Q: What is the target?

A: A bacterial protein with a GP-PDE (glycerophosphodiester phosphodiesterase) domain. The site is a helix and its neighboring loops, which the starting minibinder covers with a beta sheet.

Q: The target sequence is: MPHPFFDLRRPVVIGHRGSAGTQPENTLRSFEAALAQGAQILESDIHVSRDGVPVLLHDPCVDRVTPGRGEVSGLDWSALQKLDAAHRFEAADGTAPLRGRGIRIPSLEEAFEHFPDARFNLEIKCHDEAAIRATLDLVERFERSDRTLLAAGEDGIMKDLRAALARHPATPAMGASRGEIVAAIASALEGGPMPEGVMALQIPPSFADRPLATRELVEHAHANAVEVHVWTVDDLDEIAALLEKGVDGIVTDTPGRMAAWLARDERR
The starting binder is: MKRYRYHIFVFLPDGGVLMLVFESELTPDDGDDFLDELLDFIRSYEDDLVGATVYIAYRDIDNPNRFPNKSYRVDEDGELVRLN

Modelled complex:
């Protein structure tokens, strides 16, 4: 029986850091917009504060999106809460209409509280065993294993995550680390098995000018009960080509455009 | 007479990616002999590997239902350091 996380109509619209093309990335506002626009899954990234609070931010440092400076791991949650997470976000006309409006870096706990029914696809970006445990404890406390997918790009983090899960009551869906993705690609080329414990491959369209999200890879993944999600794709013609190859989901900065396009196609 | 076919992905610090195929009778269990052969092969394609991450994946000939993967970082001395 497939994990309940994947019990969705295909193709799956996945909001990259929420609706990052229209809202400040990885904010509650961005997640709200993505859901309203038709995203079925919210994609986000986990770091941990100095005092152990899991927070949603892509970079290890606050500098790119806030007026602050420094690593998330060097700042207490109370300091992170004060930073303007919309500070550098620009609207299509080049203005910054959301600056200074109280838009903050969310904690993972706040996101789970605000969006109790939403599916989250979360990448753990920090190599910290306490952060992994805190994340798993939140998944269990909010009873959301059925609506949560966890992955880590770095193999060391993924190893620790899988070890922690073996001893934790939470049962989220699981993605693939970079090494597991490489093994899956090699397996597809050689007719081998998928890596154990991988439920979804979350891959770019290509590596080094070579197509990666090919029909052959997708068919091999599906033969092994593994979903394929491709990131980050906003161009509708490219989305259409990937879906034609059997790709299950698209991670996009503009989930509203994709969802609207899909709704028009279905009427035909 | 076991001969392994390695799929190699090299992620360079500048964002470049190499995708290579390498055949050898050695496995990671052969220790430094394997690592030296692997590095020599990759160096025929790229001179400066410091800071790169190297992924290999291959079919386990003795257990064909397994497709092991190993990852390494190239340290400041140009040596492979195992990550997983």
């Amino acid at each position: 029986m497939p994990h309940p996380f994947f019990d969705l109509r295909r193709p799956v619209v996945i909001g990259h850091r929420g609706s990052a093309g229209t809202q400040p990335e990885n904010t509650l506002r961005s997640f709200e917009a993505a859901l309203a626009q038709g995203a079925q899954i919210l994609e986000s990234d986990i770091h941990v504060s100095r005092d152990g609070v899991p927070v949603l931010l892509h970079d290890p440092c606050v500098d790119r999106v806030t007026p602050g400076r420094g690593e998330v791991s060097g700042l207490d949650w109370s300091a992170l809460q004060k930073l303007d997470a919309a500070h550098r976000f620009e609207a299509a006309d080049g203005t910054a209409p959301l600056r200074g409006r109280g838009i903050r870096i969310p904690s993972l706990e706040e996101a789970f509280e605000h969006f109790p029914d939403a599916r989250f696809n979360l990448e753990i970006k920090c190599h910290d065993e306490a952060a992994i445990r805190a994340t798993l404890d939140l998944v269990e406390r909010f009873e959301r294993s059925d609506r949560t997918l966890l992955a880590a790009g770095e193999d060391g983090i993924m190893k620790d995550l899988r070890a922690a899960l073996a001893r934790h009551p939470a049962t989220p869906a699981m993605g693939a680390s970079r090494g597991e993705i490489v093994a899956a690609i090699a397996s597809a080329l050689e007719g081998g098995p998928m890596p154990e414990g991988v439920m979804a491959l979350q891959i770019p369209p290509s590596f080094a000018d070579r197509p990666l999200a090919t029909r052959e890879l997708v068919e091999h993944a599906h033969a092994n009960a593994v979903e394929v999600h491709v990131w980050t794709v906003d161009d509708l013609d490219e989305i259409a080509a990937l879906l034609e190859k059997g790709v299950d989901g698209i991670v996009t900065d503009t989930p509203g455009r994709m969802a609207a396009w899909l709704a028009r196609d279905e009427r035909r | 007479m076991k001969r392994y076919r390695y799929h190699i992905f090299v992620f360079l610090p500048d964002g470049g990616v190499l995708m290579l195929v390498f055949e050898s009778e050695l496995t990671p269990d052969d220790g430094d002999d394997f690592l030296d052969e692997l590095l020599d092969f990759i160096r025929s394609y790229e001179d400066d590997l410091v800071g790169a991450t190297v992924y290999i994946a291959y079919r386990d000939i003795d257990n064909p239902n397994r497709f092991p993967n190993k990852s390494y970082r190239v340290d400041e001395d140009g040596e492979l350091v195992r990550l997983n």
How are mutants judged?

A: Each is compared with the baseline, the best design so far. All structures and effects on binding here come from computation, not measurement. The binder's residues run to 84, and any higher number belongs to the target.

Q: In the binder's first strand, His7 lies against the target's Ala186, Leu189 and Glu190, hydrogen-bonding to the last. In the third, Tyr55 touches Arg178, Gly179 and Val182 and hydrogen-bonds to Arg178. What are p.His7Ala and p.Tyr55Val likely to do to binding?

A: Likely diminish it greatly. No reliable bound arrangement emerges. Both edits replace a hydrogen-bonding ring with a small side chain, probably leaving gaps along the helix, though their effects can't be separated.

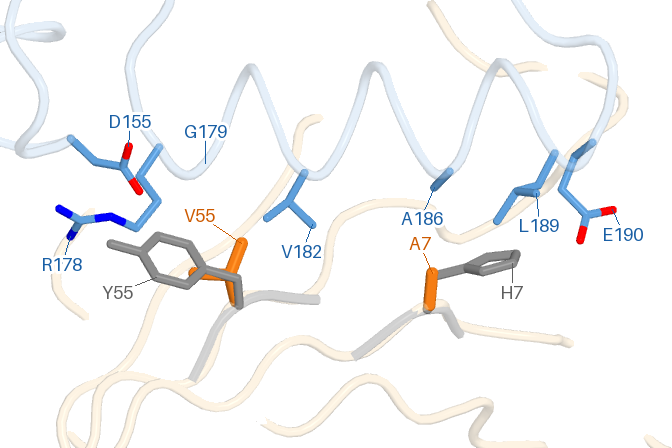
Close-up of p.His7Ala and p.Tyr55Val laid onto the baseline pose near Arg178, Val182 and Glu190, with old side chains gray, new ones orange and target residues blue. Throughout, dashed lines are the polar contacts of just the one model drawn; the text follows the consensus of the predictions, so the two can differ.

Q: Phe67, in a binder loop, rests on Ala186, Ser187 and Glu190, while the terminal Asn84 grazes Asp155 and Lys159. Would p.Phe67Ser with p.Asn84His likely compromise the binder's hold?

A: Yes, likely so. Neither new residue keeps a stable contact, His7 leaves Ala186, and Tyr55 trades its hydrogen bond to Arg178 for one to Asp155. Serine is presumably too small to cover the helix as the ring does.

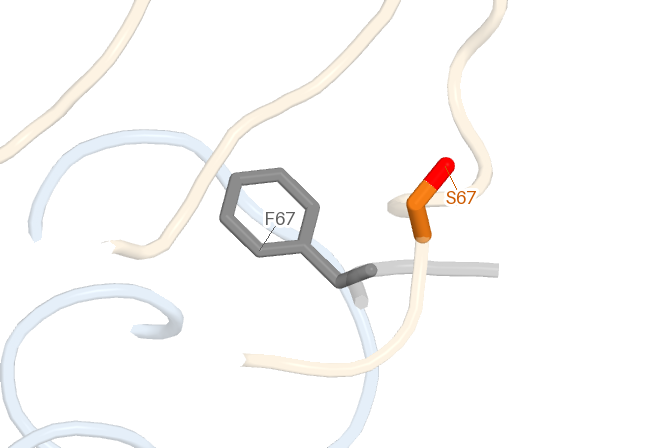
Close-up of p.Phe67Ser, the old binder laid onto the new pose, with no target residue near enough to draw.

Q: Phe11, in the first strand, touches Arg178 and Phe207, and Tyr55 also meets Arg178. Up, down or flat: predicted binding after p.Phe11Arg and p.Tyr55Glu?

A: Far down, with no convincing pose. Arginine may be repelled by the target's Arg178, and glutamate lacks tyrosine's broad face for Val182. Either could be responsible.

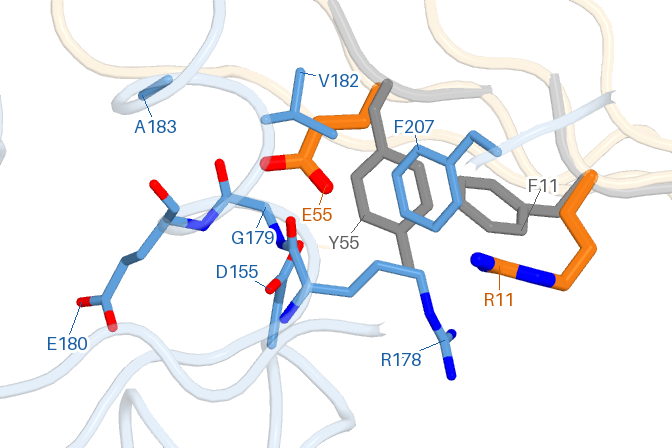
Close-up of p.Phe11Arg and p.Tyr55Glu laid onto the baseline pose near Arg178, Val182 and Phe207.

Q: Asn65 brushes the target's Pro193, from the same loop that sets Phe67 on the helix. Is the mutant with p.Asn65Val and p.Phe67Leu predicted to improve on the baseline?

A: No, a step backward. The binder shifts, neither new side chain stays in contact, and Ala57 slips off Val182. Being hydrophobic may not suffice at 67 without a flat ring.

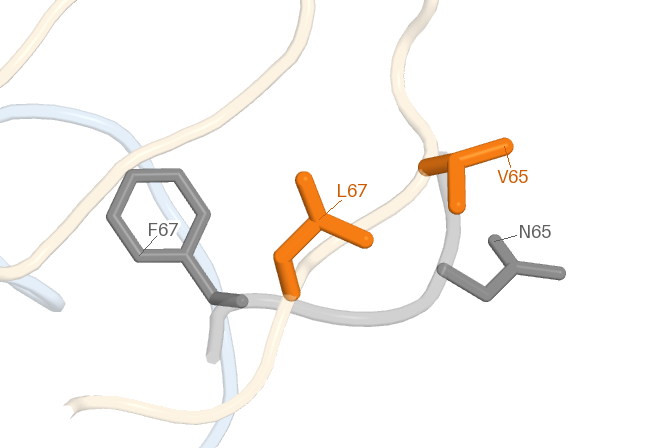
Close-up of p.Asn65Val and p.Phe67Leu, the old binder laid onto the new pose, with no target residue near enough to draw.

Q: Phe9, in the first strand, sits among the target's nonpolar Val182, Ile185 and Phe207, and Phe67 covers Ala186, Ser187 and Glu190. Would swapping the baseline for the p.Phe9Leu, p.Phe67Met mutant improve our hit?

A: No, a large predicted setback. Leu9 keeps Val182 and Phe207 but misses Ile185, and Met67 exchanges Glu190 for Pro193. Packing may loosen at both spots, though such modest changes don't fully explain the drop.

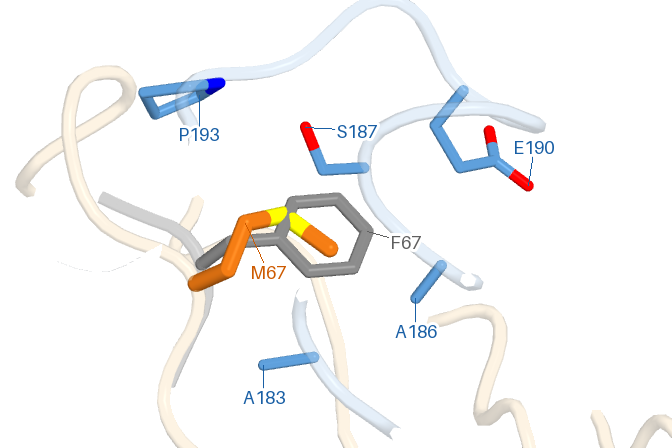
Close-up of p.Phe67Met beside Ala186, Ser187, Glu190 and Pro193.

Q: Ser71, in the fourth strand, hydrogen-bonds to the target's Asp155. What is p.Ser71Val likely to do, paired with p.Phe67Val at the helix contact?

A: Likely weaken binding sharply. Val67 only skims Ala186, Gly191 and Gly192, and Val71, which has no hydroxyl, loses Asp155. Tyr55 bonds to Asp155 in place of Arg178, which apparently doesn't compensate.

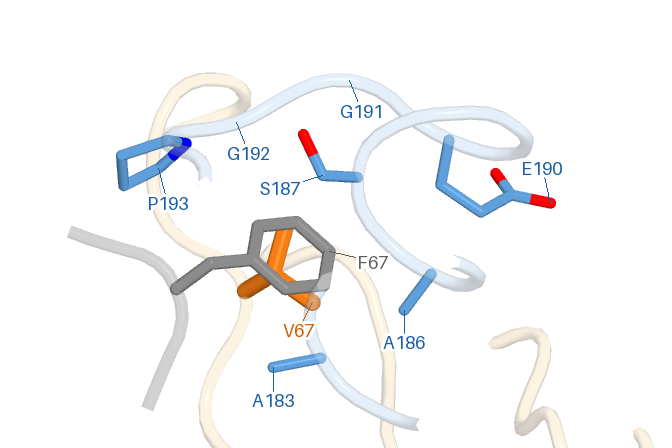
Close-up of p.Phe67Val near Ala186, Ser187, Glu190, Gly191 and Gly192.

Q: The binder's Arg5 forms a salt bridge with Glu190, and Ala57, in the third strand, fits against Val182 and Ala183. Would p.Arg5Lys with p.Ala57Leu likely compromise the hold?

A: Yes, probably severely, as no dependable pose is found. Lysine keeps the charge, so crowding of the helix by leucine is the readier explanation, although arginine's geometry could matter too.

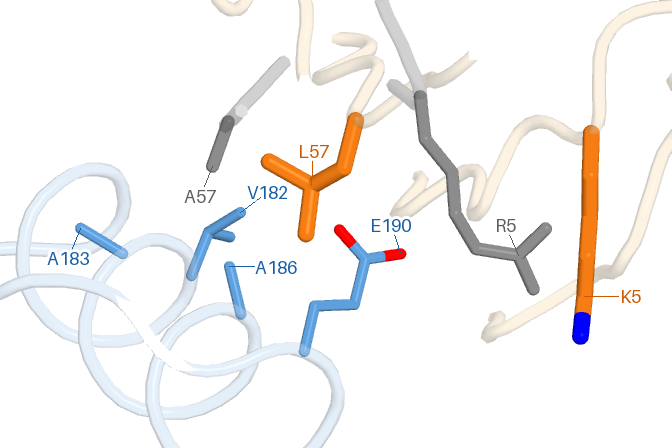
Close-up of p.Arg5Lys and p.Ala57Leu near Val182, Ala183, Ala186 and Glu190.

Q: Back to Phe11, against Arg178 and Phe207. Up, down or flat after p.Phe11Pro alone?

A: Up, by prediction, and this becomes the baseline. Pro11 touches only Phe207, while the binder's Val17 gains Ala208. Removing the bulky ring may let the sheet settle against that target loop, but the contacts alone don't establish why.

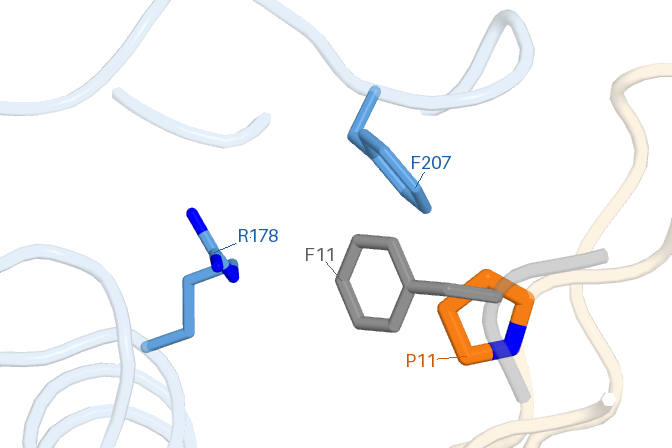
Close-up of p.Phe11Pro with Arg178 and Phe207.

Q: Phe9 now touches Val182 and Phe207, and Val17, in the second strand, touches Phe207 and Ala208. Are p.Phe9Met and p.Val17Glu together predicted to be an improvement?

A: Yes, and both join Pro11 in the baseline. Met9 adds Ile185 and Leu212, perhaps because its flexible chain reaches where a ring or a branched leucine cannot. Glu17 keeps valine's contacts and hydrogen-bonds to the backbone of Ala208. The binder's Met19 also gains Phe207 and a backbone hydrogen bond to Arg210. Neither edit can take sole credit.

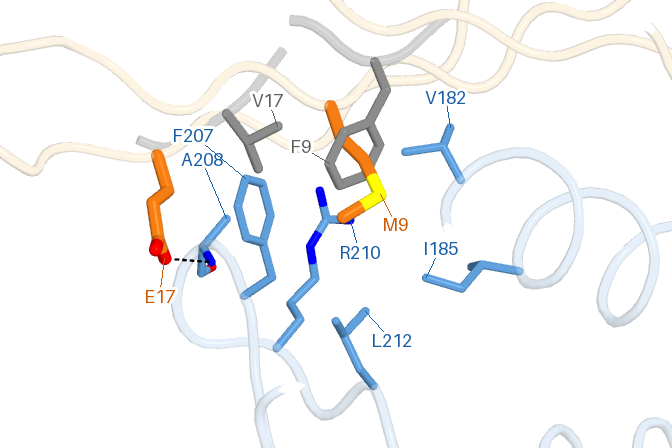
Close-up of p.Phe9Met and p.Val17Glu among Val182, Ile185, Phe207, Ala208 and Leu212.

Q: Phe67 now contacts Ala186, Ser187, Glu190 and Gly192, and Asn69, in the fourth strand, contacts Gly179 and Ala183. Would adopting p.Phe67Tyr and p.Asn69Tyr improve our hit?

A: No, the change is predicted to be lateral, so the baseline stays. Tyr67 keeps those contacts and adds Pro193, while Tyr69 adds packing and a hydrogen bond with Glu180. Both rings seem tolerated, but the contacts don't explain the lack of gain.

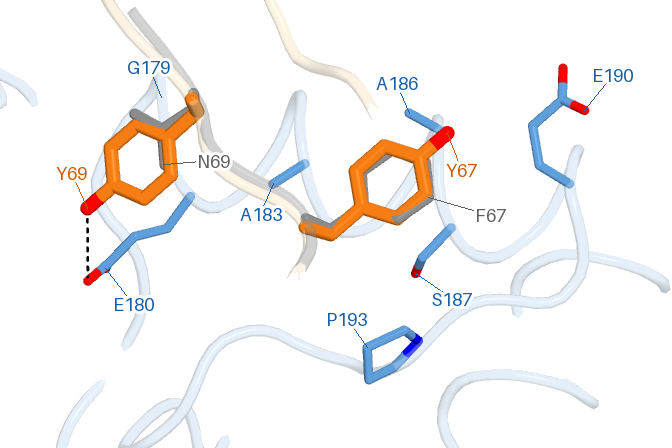
Close-up of p.Phe67Tyr and p.Asn69Tyr along Gly179, Glu180, Ala183, Ala186 and Pro193.

Q: Tyr55 covers Arg178, Gly179 and Val182, and Phe67 lies farther along that helix, around Ala186. What are p.Tyr55Leu and p.Phe67Leu likely to do to binding?

A: Likely cut it drastically, with no credible docking left. Leucine probably can't replace the flat surfaces these aromatic rings lay on the helix.

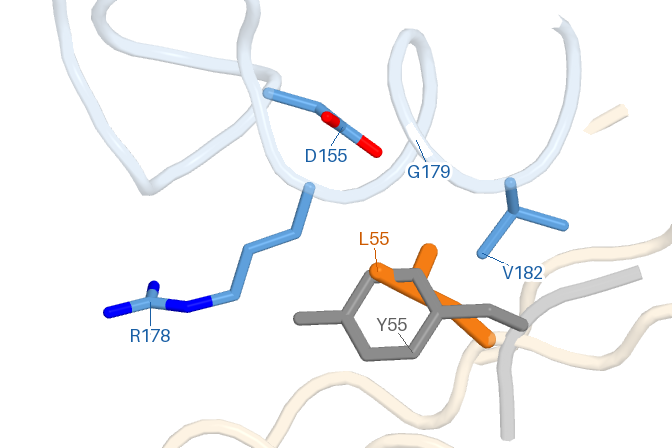
Close-up of p.Tyr55Leu near Asp155, Arg178, Gly179 and Val182.

Q: Val10, in the first strand, just reaches Phe207, and Asn69 touches Gly179 and Ala183. Would p.Val10Leu with p.Asn69His likely compromise the hold?

A: Yes, it probably loosens. His69 adds Glu180, but without tyrosine's hydrogen bond, and Leu10 makes no lasting contact. Met9 loses Ile185, Pro11 loses Phe207, and Glu17 bonds to Ala208 through its backbone instead of its side chain. The larger leucine may disturb the strand, though it isn't tried alone.

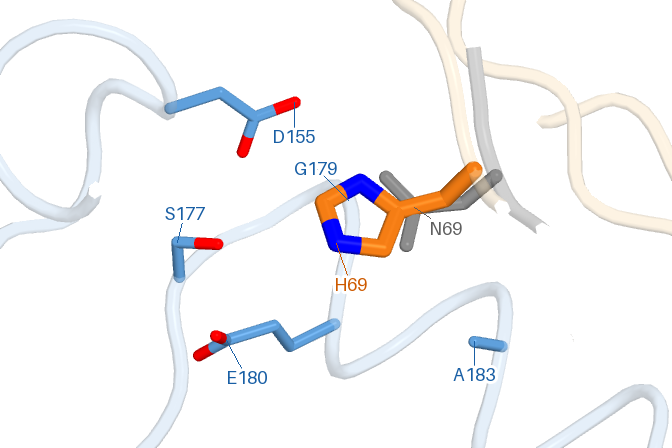
Close-up of p.Asn69His near Asp155, Gly179, Glu180 and Ala183.

Q: Asn69 still meets Gly179 and Ala183, and Asn84 is in faint contact with Asp155. Up, down or flat after p.Asn69Tyr and p.Asn84His?

A: Predicted up, and both enter the baseline. Tyr69 spans Asp155, Gly179, Glu180 and Ala183, hydrogen-bonding to Glu180, while His84 lies against Asp155 and Lys159. The binder's Arg59 gains a salt bridge with Glu190, though Pro11 leaves Phe207. The two polar rings plausibly suit this charged edge. Each also appears in an earlier mutant that brings no gain, so their benefit seems to depend on context.

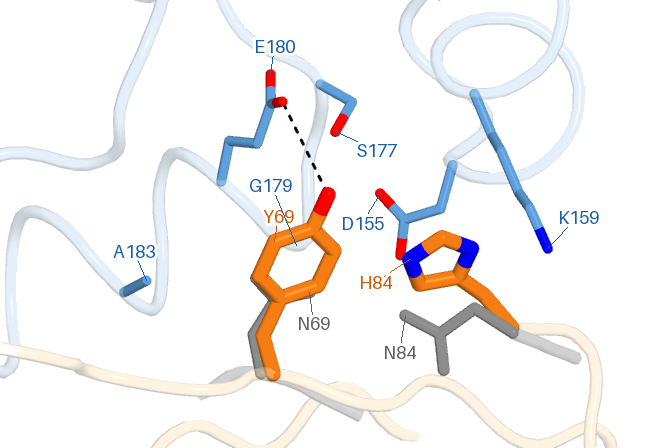
Close-up of p.Asn69Tyr and p.Asn84His with Asp155, Lys159, Gly179, Glu180 and Ala183.

Q: His7 retains Ala186, Leu189 and its hydrogen bond to Glu190, and Ala57 faces Val182 and Ala183. Is the p.His7Thr, p.Ala57Leu mutant predicted to beat the baseline?

A: No, it is a long step backward, with no trustworthy pose. Threonine is probably too short to stand in for histidine, and leucine may again prop the sheet off the helix.

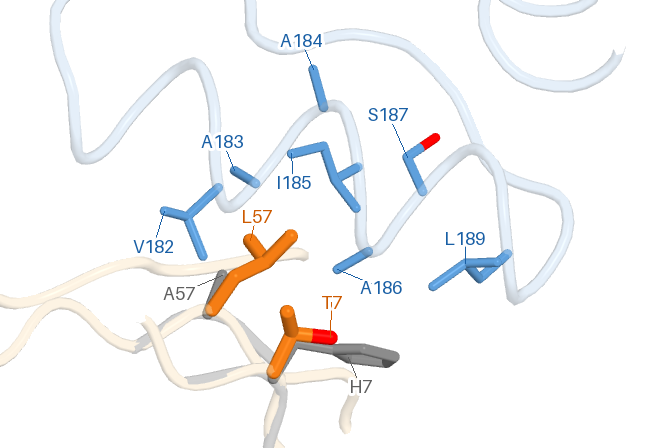
Close-up of p.His7Thr and p.Ala57Leu laid onto the baseline pose near Val182, Ala183, Ala186 and Leu189.

Q: Tyr55 now touches Asp155, Arg178 and Val182, beside Ala57 on Val182 and Ala183. Would switching to p.Tyr55Asn and p.Ala57Phe improve our hit?

A: No, a major predicted setback, and the binder finds no clear placement. Moving the ring from 55 to 57 likely leaves a gap at one position and a clash at the other.

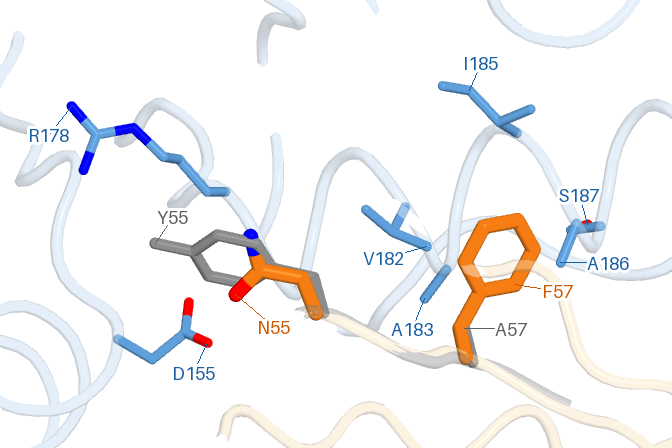
Close-up of p.Tyr55Asn and p.Ala57Phe laid onto the baseline pose near Asp155, Arg178, Val182 and Ala183.

Q: Which design is best overall?

A: The one carrying p.Phe9Met, p.Phe11Pro, p.Val17Glu, p.Asn69Tyr and p.Asn84His. It is predicted to bind far better than the start, with a confidently modelled interface.
Its sequence is: MKRYRYHIMVPLPDGGELMLVFESELTPDDGDDFLDELLDFIRSYEDDLVGATVYIAYRDIDNPNRFPYKSYRVDEDGELVRLH

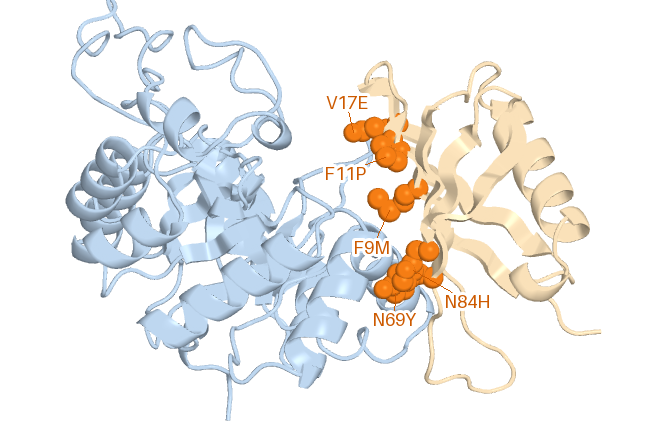
The whole final complex, target pale blue and binder pale orange, with side chains that differ from the start as orange spheres.

Q: What does this target want from a binder?

A: The predictions favor a sheet lying close along the helix from Arg178 to Glu190, with aromatic rings at binder positions 55 and 67 and a small alanine at 57. Arg5, His7 and Arg59 supply polar partners for Glu190.

Toward the target's Phe207 loop, they favor flexible, nonpolar Met9 and Met19, proline over phenylalanine at 11, and Glu17 bonding to the backbone. At the charged edge around Asp155, Lys159 and Glu180, they favor Tyr69 with His84, alongside Ser71's hydroxyl.

They argue against bulk at 57, shortening His7, and removing the rings at 55 or 67. Those warnings all come from paired edits, so each position's individual share remains uncertain.